Fitting a minibinder to a Prochlorococcus methyltransferase

How does a small helical protein cover a patch of aromatic and aliphatic side chains while also satisfying the polar groups around it? That is the problem posed by this site on a SAM-dependent methyltransferase from Prochlorococcus, where greasy surfaces lie beside a glutamate, histidines and exposed loop backbone.

Target sequence: MLEIASGSGEHAVFFQTIFNHITWQTSDPHKTNRNSILSWIISEGLTSRMKEPLDIDVNIVPWQVSNYLSSRIRAIVCINMIHVTEWSSTLSLFNEALNHLKKGDPLIIYGPFKRNGRYTSISNENFDKSLKIIDSNWGLRDLDLINKLAIDLGYNNLNIIDMPANNFLAVYRKNL

Starting binder, 64 residues: MSKKSIRIGLIRVFVQIERDLLSDDKDQKKLIEKVKKVLKELGVDDDEQKKIIRDVKKILKKKK

Structure prediction before any mutation:
Amino acid sequence: MLEIASGSGEHAVFFQTIFNHITWQTSDPHKTNRNSILSWIISEGLTSRMKEPLDIDVNIVPWQVSNYLSSRIRAIVCINMIHVTEWSSTLSLFNEALNHLKKGDPLIIYGPFKRNGRYTSISNENFDKSLKIIDSNWGLRDLDLINKLAIDLGYNNLNIIDMPANNFLAVYRKNL
Amino acid sequence: MSKKSIRIGLIRVFVQIERDLLSDDKDQKKLIEKVKKVLKELGVDDDEQKKIIRDVKKILKKKK
């Protein structure tokens, strides 16, 4: 599977120790994050099972993914990226993912979102305000608008799961 | 944004993906034992652990 915006790499190495039949390919556009990912891979003894992190910026399409890797991708995962990027990053994520997923394979996102134009908690409202102070293009996106976008682009079988701390896990499968 | 919450939330999704790659019952048993170990290390309470393991077993019984 391919992870977009792996950050420190801590989640990727955690899941790779549990799942023996999935190979977790990490990526991040920032060199410092790729160095952290590699350090986690080495420290967990996973260098024989995990390749070096890819330099992928979600907005720079097509993603520089080898034909070999692209043909073997069975899922794409993106954790906590959407609210700390401009809206076009969400569009790029959902559009470009379809070039690499196979029919029925999932795009998986995790993070805080609005629902039907509304905050689901006061803590999420305050978080959105703090993000917009840092960058006016950042913020919590409306998950129901993302769901409509995903359907229009060619995803189906949407599964939205409420998560602790007013977060969401969303699974979108490529149309058959 | 708890690392624990993210990891617990994603286990079921990745069990479903790995299920489609598993070839025999030995691999399923190994996966269940790894999930049990990880939930204990994360400090998940006993009742929640039981619910998650029940869900994992249910996922592994379903065919693609």

All structures and outcomes here are computed, and none has been tested by experiment. The binder's helix 1 runs along the site, while helix 2 meets the target around F14, I18 and the following loop. Mutations are always in the binder, and each variant is compared with the parent sequence, meaning the best design so far.

1. Q: What happens when G9F and L10V are made together in helix 1? A: The variant ranks far worse. In the parent, binder L10 rests against target F15 and L169, while G9 only grazes target M163 and L169. The variant has no reliable modelled placement. A ring may not fit where glycine sits, or valine may fall short of leucine's partners; the pair cannot separate these possibilities.

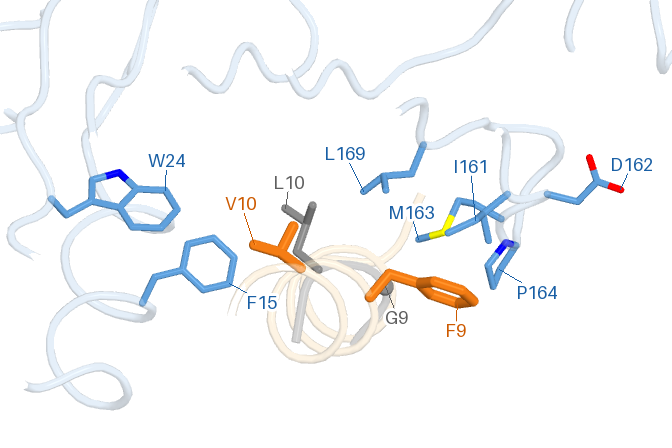
G9F and L10V near target F15, M163 and L169, with old side chains gray, new ones orange and target residues blue. These views use one predicted model apiece and draw its polar contacts as dashes; only those that persist from model to model count as bonds in the text.

2. Q: How does L21H, toward the end of helix 1, fare? A: It is a poorer predicted binder. Both the leucine and the new histidine lie against target H21, so the contacts alone do not explain the decline.

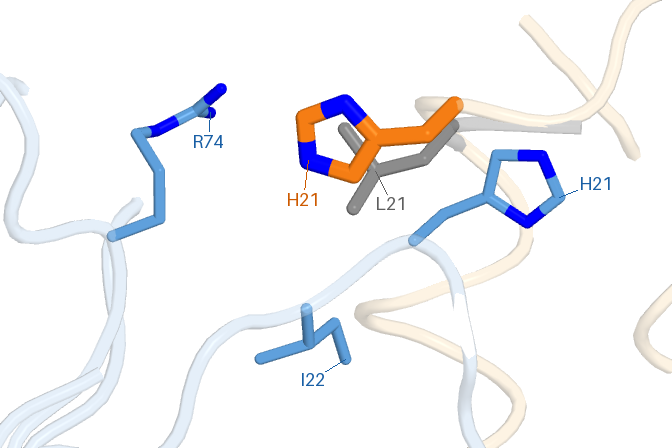
L21H with target H21, I22 and R74.

3. Q: What does F14W do in the middle of helix 1? A: The calculation strongly disfavors it. Binder F14 nestles among target M1, F15, F19, W24 and I108, but with tryptophan no dependable complex emerges. This hydrophobic pocket probably accommodates a single ring more readily than the larger indole.

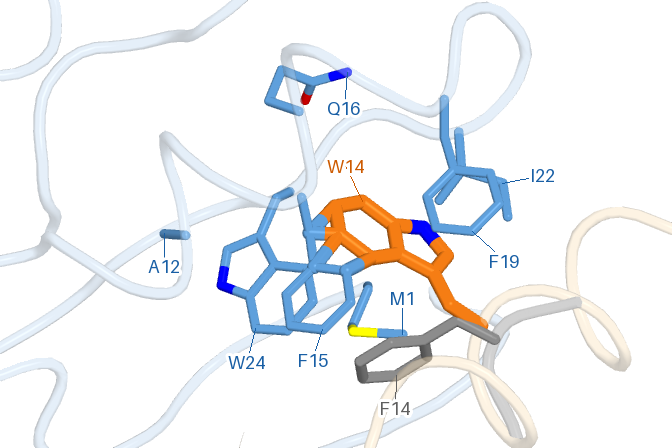
F14W among target M1, F15, F19 and W24.

4. Q: What is the effect of S5P, early in helix 1? A: The ranking is essentially unchanged. Serine and proline both touch target P164. Proline is often tolerated near the start of a helix, which may apply here. The parent keeps its serine.

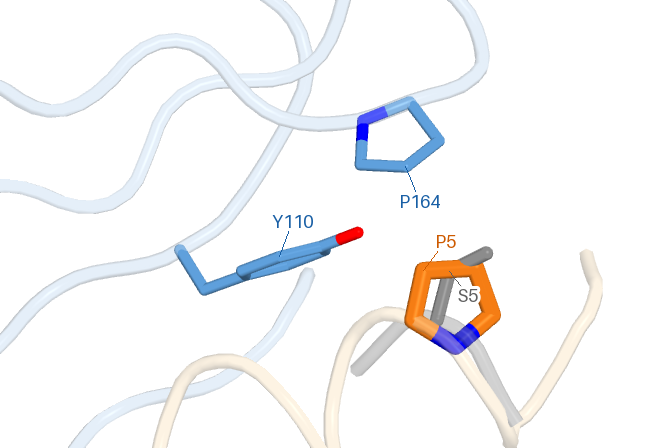
S5P beside target Y110 and P164.

5. Q: How does V15Y change the prediction? A: It is expected to reduce affinity sharply. Binder V15, in helix 1, leans on target F19, whereas the tyrosine variant cannot be placed with confidence. The long phenolic side chain may crowd a space suited to compact valine.

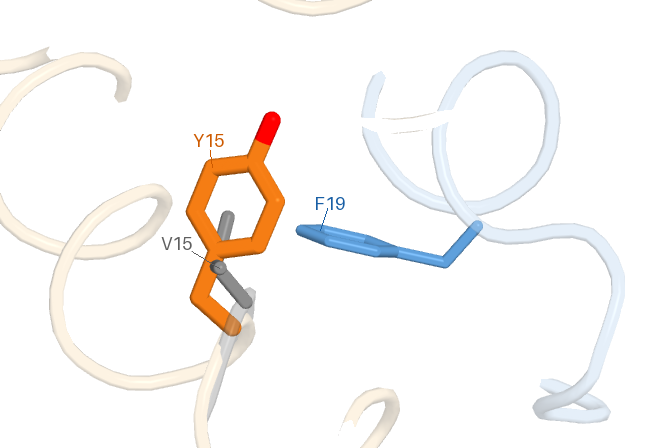
V15Y next to target F19.

6. Q: What follows from combining R7Y and Q16A in helix 1? A: The result is a much poorer predicted binder. Binder R7 hydrogen-bonds to the backbone of target E10 and lies along target F14 and F15. Tyrosine keeps those aromatic neighbors and adds target H11, but lacks the hydrogen bond. Q16A gives up a faint touch on target R173, and binder K3 shifts its packing from target H11 to E10. The missing hydrogen bond is a plausible cost, though neither mutation is tested alone.

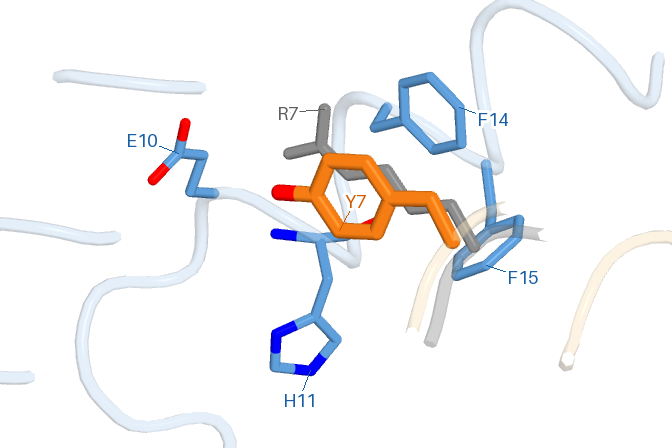
R7Y with target E10, H11, F14 and F15.

7. Q: Where does I11F, also in helix 1, rank? A: It ranks far worse than the parent. Binder I11 just brushes target F15 and F19, and phenylalanine leaves the binding arrangement uncertain. Light contact need not mean spare room, and a rigid ring may push the partners apart.

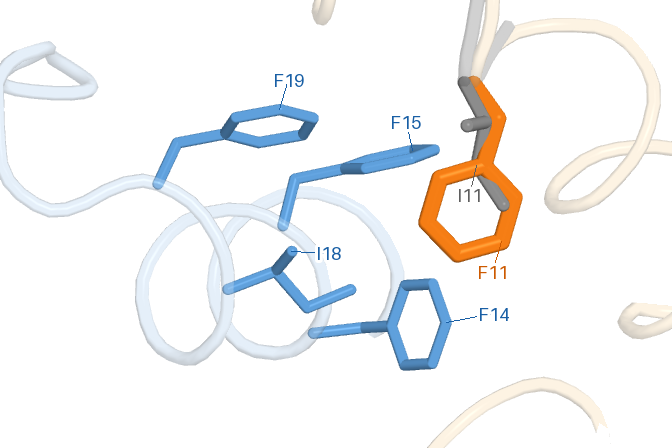
I11F near target F14, F15, I18 and F19.

8. Q: What do S5Q and L10K do as a pair? A: They are heavily disfavored by the calculation, which finds no trustworthy placement. In the parent, binder S5 meets target P164, and L10 meets target F15 and L169. Burying a lysine charge against those hydrophobic residues is likely costly, although glutamine may also contribute.

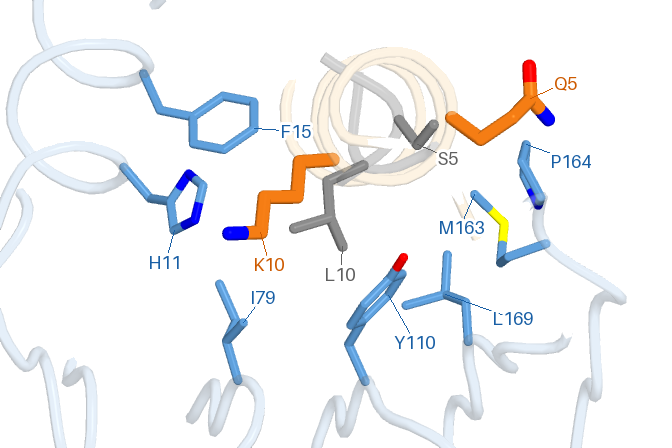
S5Q and L10K, with the variant laid onto the parent's pose, near target F15, P164 and L169.

9. Q: How does the binder respond to R7L with L21V? A: Predicted affinity falls steeply, and no clear complex is modelled. Leucine cannot make binder R7's hydrogen bond to the target E10 backbone, and valine has less reach than L21 toward target H21. Both variants lacking R7 fare badly, but each carries a second mutation, so arginine's importance remains an inference.

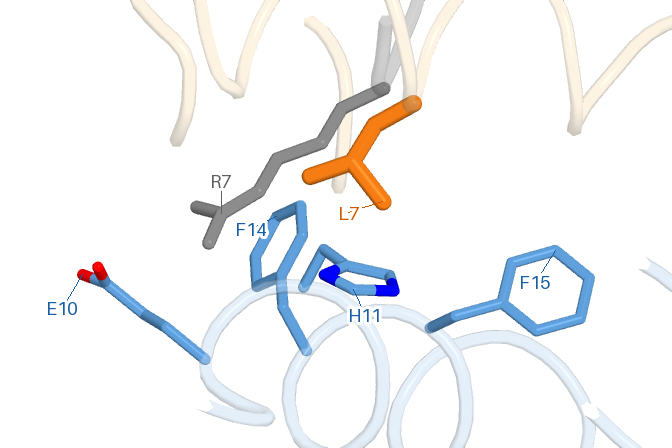
R7L with target E10, H11, F14 and F15.

10. Q: What comes of V35A in helix 2? A: This variant ranks worse. Binder V35 only skims target I18, and alanine makes no persistent target contact. Elsewhere, binder L10 loses target L169, and binder E18 loses its hydrogen bonds to the backbone of target N20 and H21. New packing appears between binder K3 and target E10, and between binder K34 and target F19. Such scattered changes suggest that valine helps position the helices.

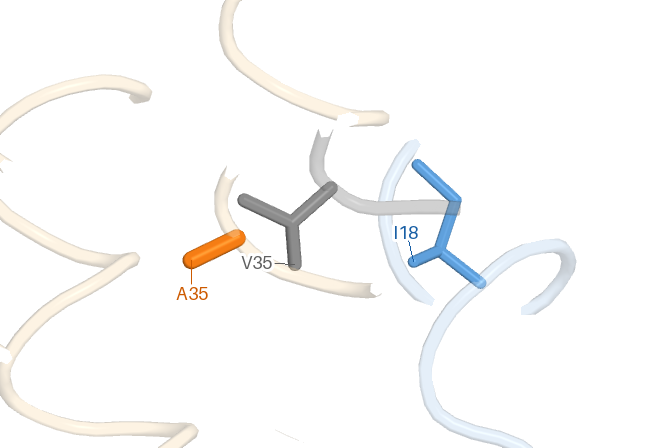
V35A beside target I18.

11. Q: What is predicted for L10G with I17Q? A: A far poorer binder is predicted, with no convincing position on the target. Glycine removes the side chain that meets target F15 and L169, and tends to destabilize helices. Glutamine puts a polar amide where binder I17 touches target I22. Either change could weaken the hydrophobic face of helix 1.

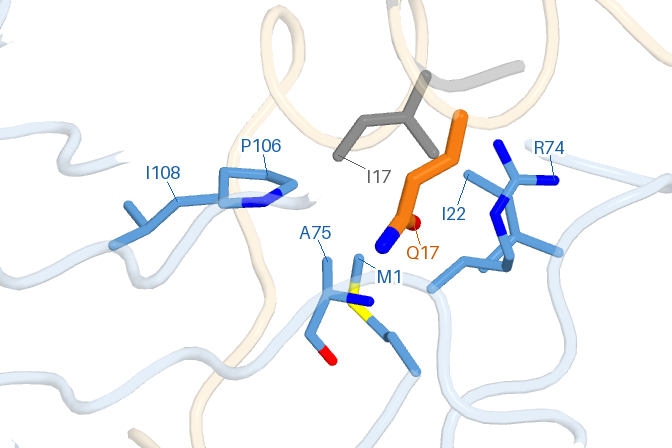
I17Q, with the variant laid onto the parent's pose, near target M1, I22, A75 and I108.

12. Q: How do G9D in helix 1 and L31Y in helix 2 fare together? A: The calculation disfavors them by a wide margin and leaves the complex unresolved. Aspartate introduces charge where binder G9 lies close to target M163 and L169, while tyrosine enlarges the side chain that meets target F19. Both are plausible misfits, and their effects cannot be separated.

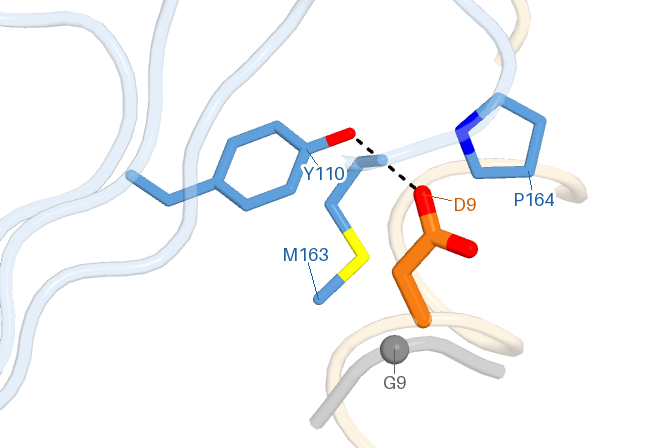
G9D near target Y110, M163 and P164.

13. Q: What happens with I17V in helix 1 and L22I in the following loop? A: The variant is a better predicted binder and becomes the parent sequence. Binder I17 touches target I22, whereas the smaller valine also reaches target M1 and A75. Binder residue 22 stays against target H21. Meanwhile, binder V13 gains target V171, binder F14 gains target V77, and binder E18 adds a further hydrogen bond to target H21. The helix may be settling more closely, though neither mutation can take sole credit.

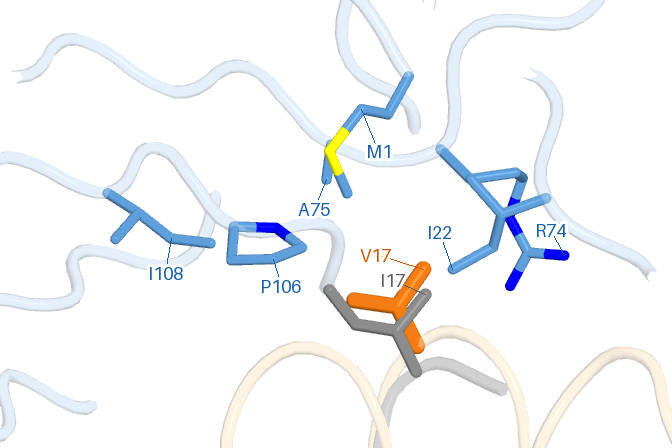
I17V among target M1, I22, A75 and I108.

14. Q: What does K3W do at the start of helix 1? A: It is expected to reduce affinity. Binder K3 forms a salt bridge with target E10 and lies against both E10 and H11. Tryptophan retains only H11, and binder R7 also loses its hydrogen bond to the E10 backbone. A positive charge appears to suit this acidic edge better than a large aromatic ring.

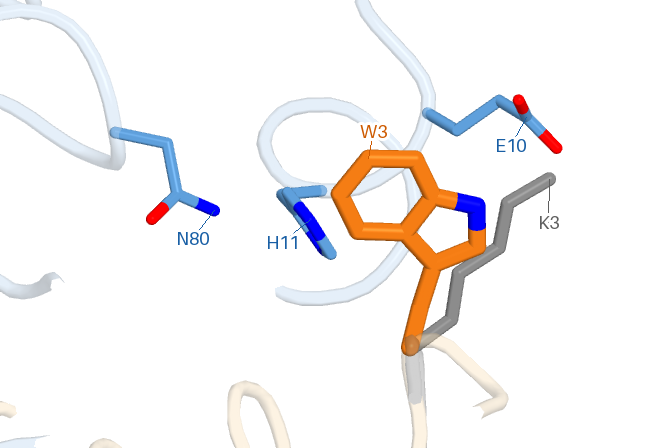
K3W with target E10, H11 and N80.

15. Q: How does I6V, in helix 1, compare with the parent? A: The calculation favors it, and it joins I17V and L22I in the parent sequence. Valine keeps isoleucine's contacts with target H11, I79 and Y110. Binder L10 now reaches target Y110, although binder S5 loses target P164 and binder V13 loses target V171. Removing a methyl group may let the helix sit more comfortably, but the mixed contact changes do not prove it.

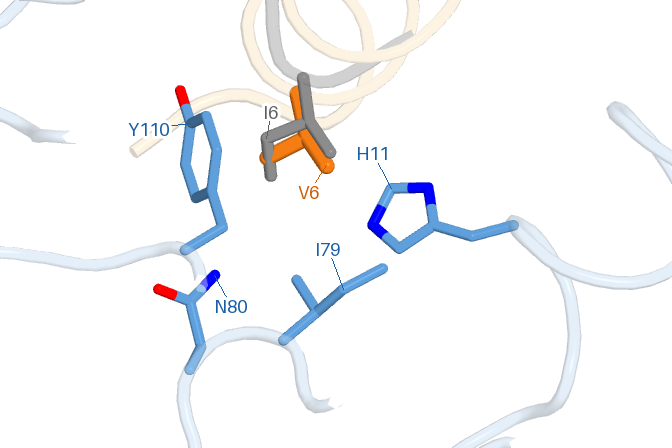
I6V among target H11, I79 and Y110.

16. Q: What results from E18F in helix 1 with L31V in helix 2? A: The pair ranks worse. Binder E18 hydrogen-bonds to target H21 and to the backbone of target N20, H21 and I22. Phenylalanine forfeits these bonds, keeping packing with target F19 and I22 and adding W24 and A75. Binder residue 31 still touches target F19. Hydrophobic contacts appear elsewhere, such as binder V17 with target I108, but binder V6 loses target I79, K3 packs less against target E10, and R7 loses its backbone hydrogen bond. The added packing probably cannot replace the polar interactions, though L31V may share the cost.

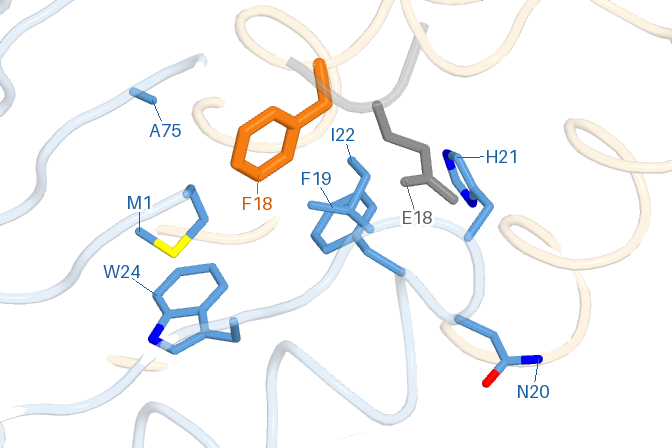
E18F near target F19, N20, H21, I22 and W24.

The best design overall is variant 15, carrying I6V, I17V and L22I. It ranks far better than the starting binder, and its interface is predicted with confidence.

Final sequence: MSKKSVRIGLIRVFVQVERDLISDDKDQKKLIEKVKKVLKELGVDDDEQKKIIRDVKKILKKKK

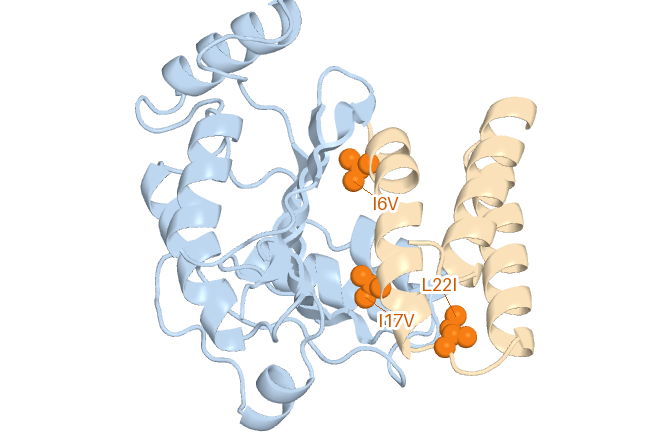
The final complex, with the target pale blue, the binder pale orange and side chains that differ from the start as orange spheres.

For this target, the predictions favor a closely fitted hydrophobic stripe on helix 1. Binder F14 fills the pocket around target F15, F19 and W24, while L10 covers target F15, I79, Y110 and L169. Compact valine suits binder position 6 and, in combination with L22I, position 17. Binder L21 and I22 meet target H21. On helix 2, aliphatic L31, V38 and L42 cover target F19, I18 and F14, with V35 as a likely support.

The favored designs also keep polar anchors at both ends of the stripe: positive K3 and R7 by target E10, and a glutamate at binder position 18 to accept hydrogen bonds from the target's N20 to I22 loop. The calculations argue against larger aromatics at binder positions 11, 14 and 15, histidine at 21 and alanine at 35. Paired mutations suggest, less directly, keeping glycine at 9 and leucine at 10. Above all, the predictions favor matching side-chain size to the available space, without trading the polar anchors for extra hydrophobic bulk.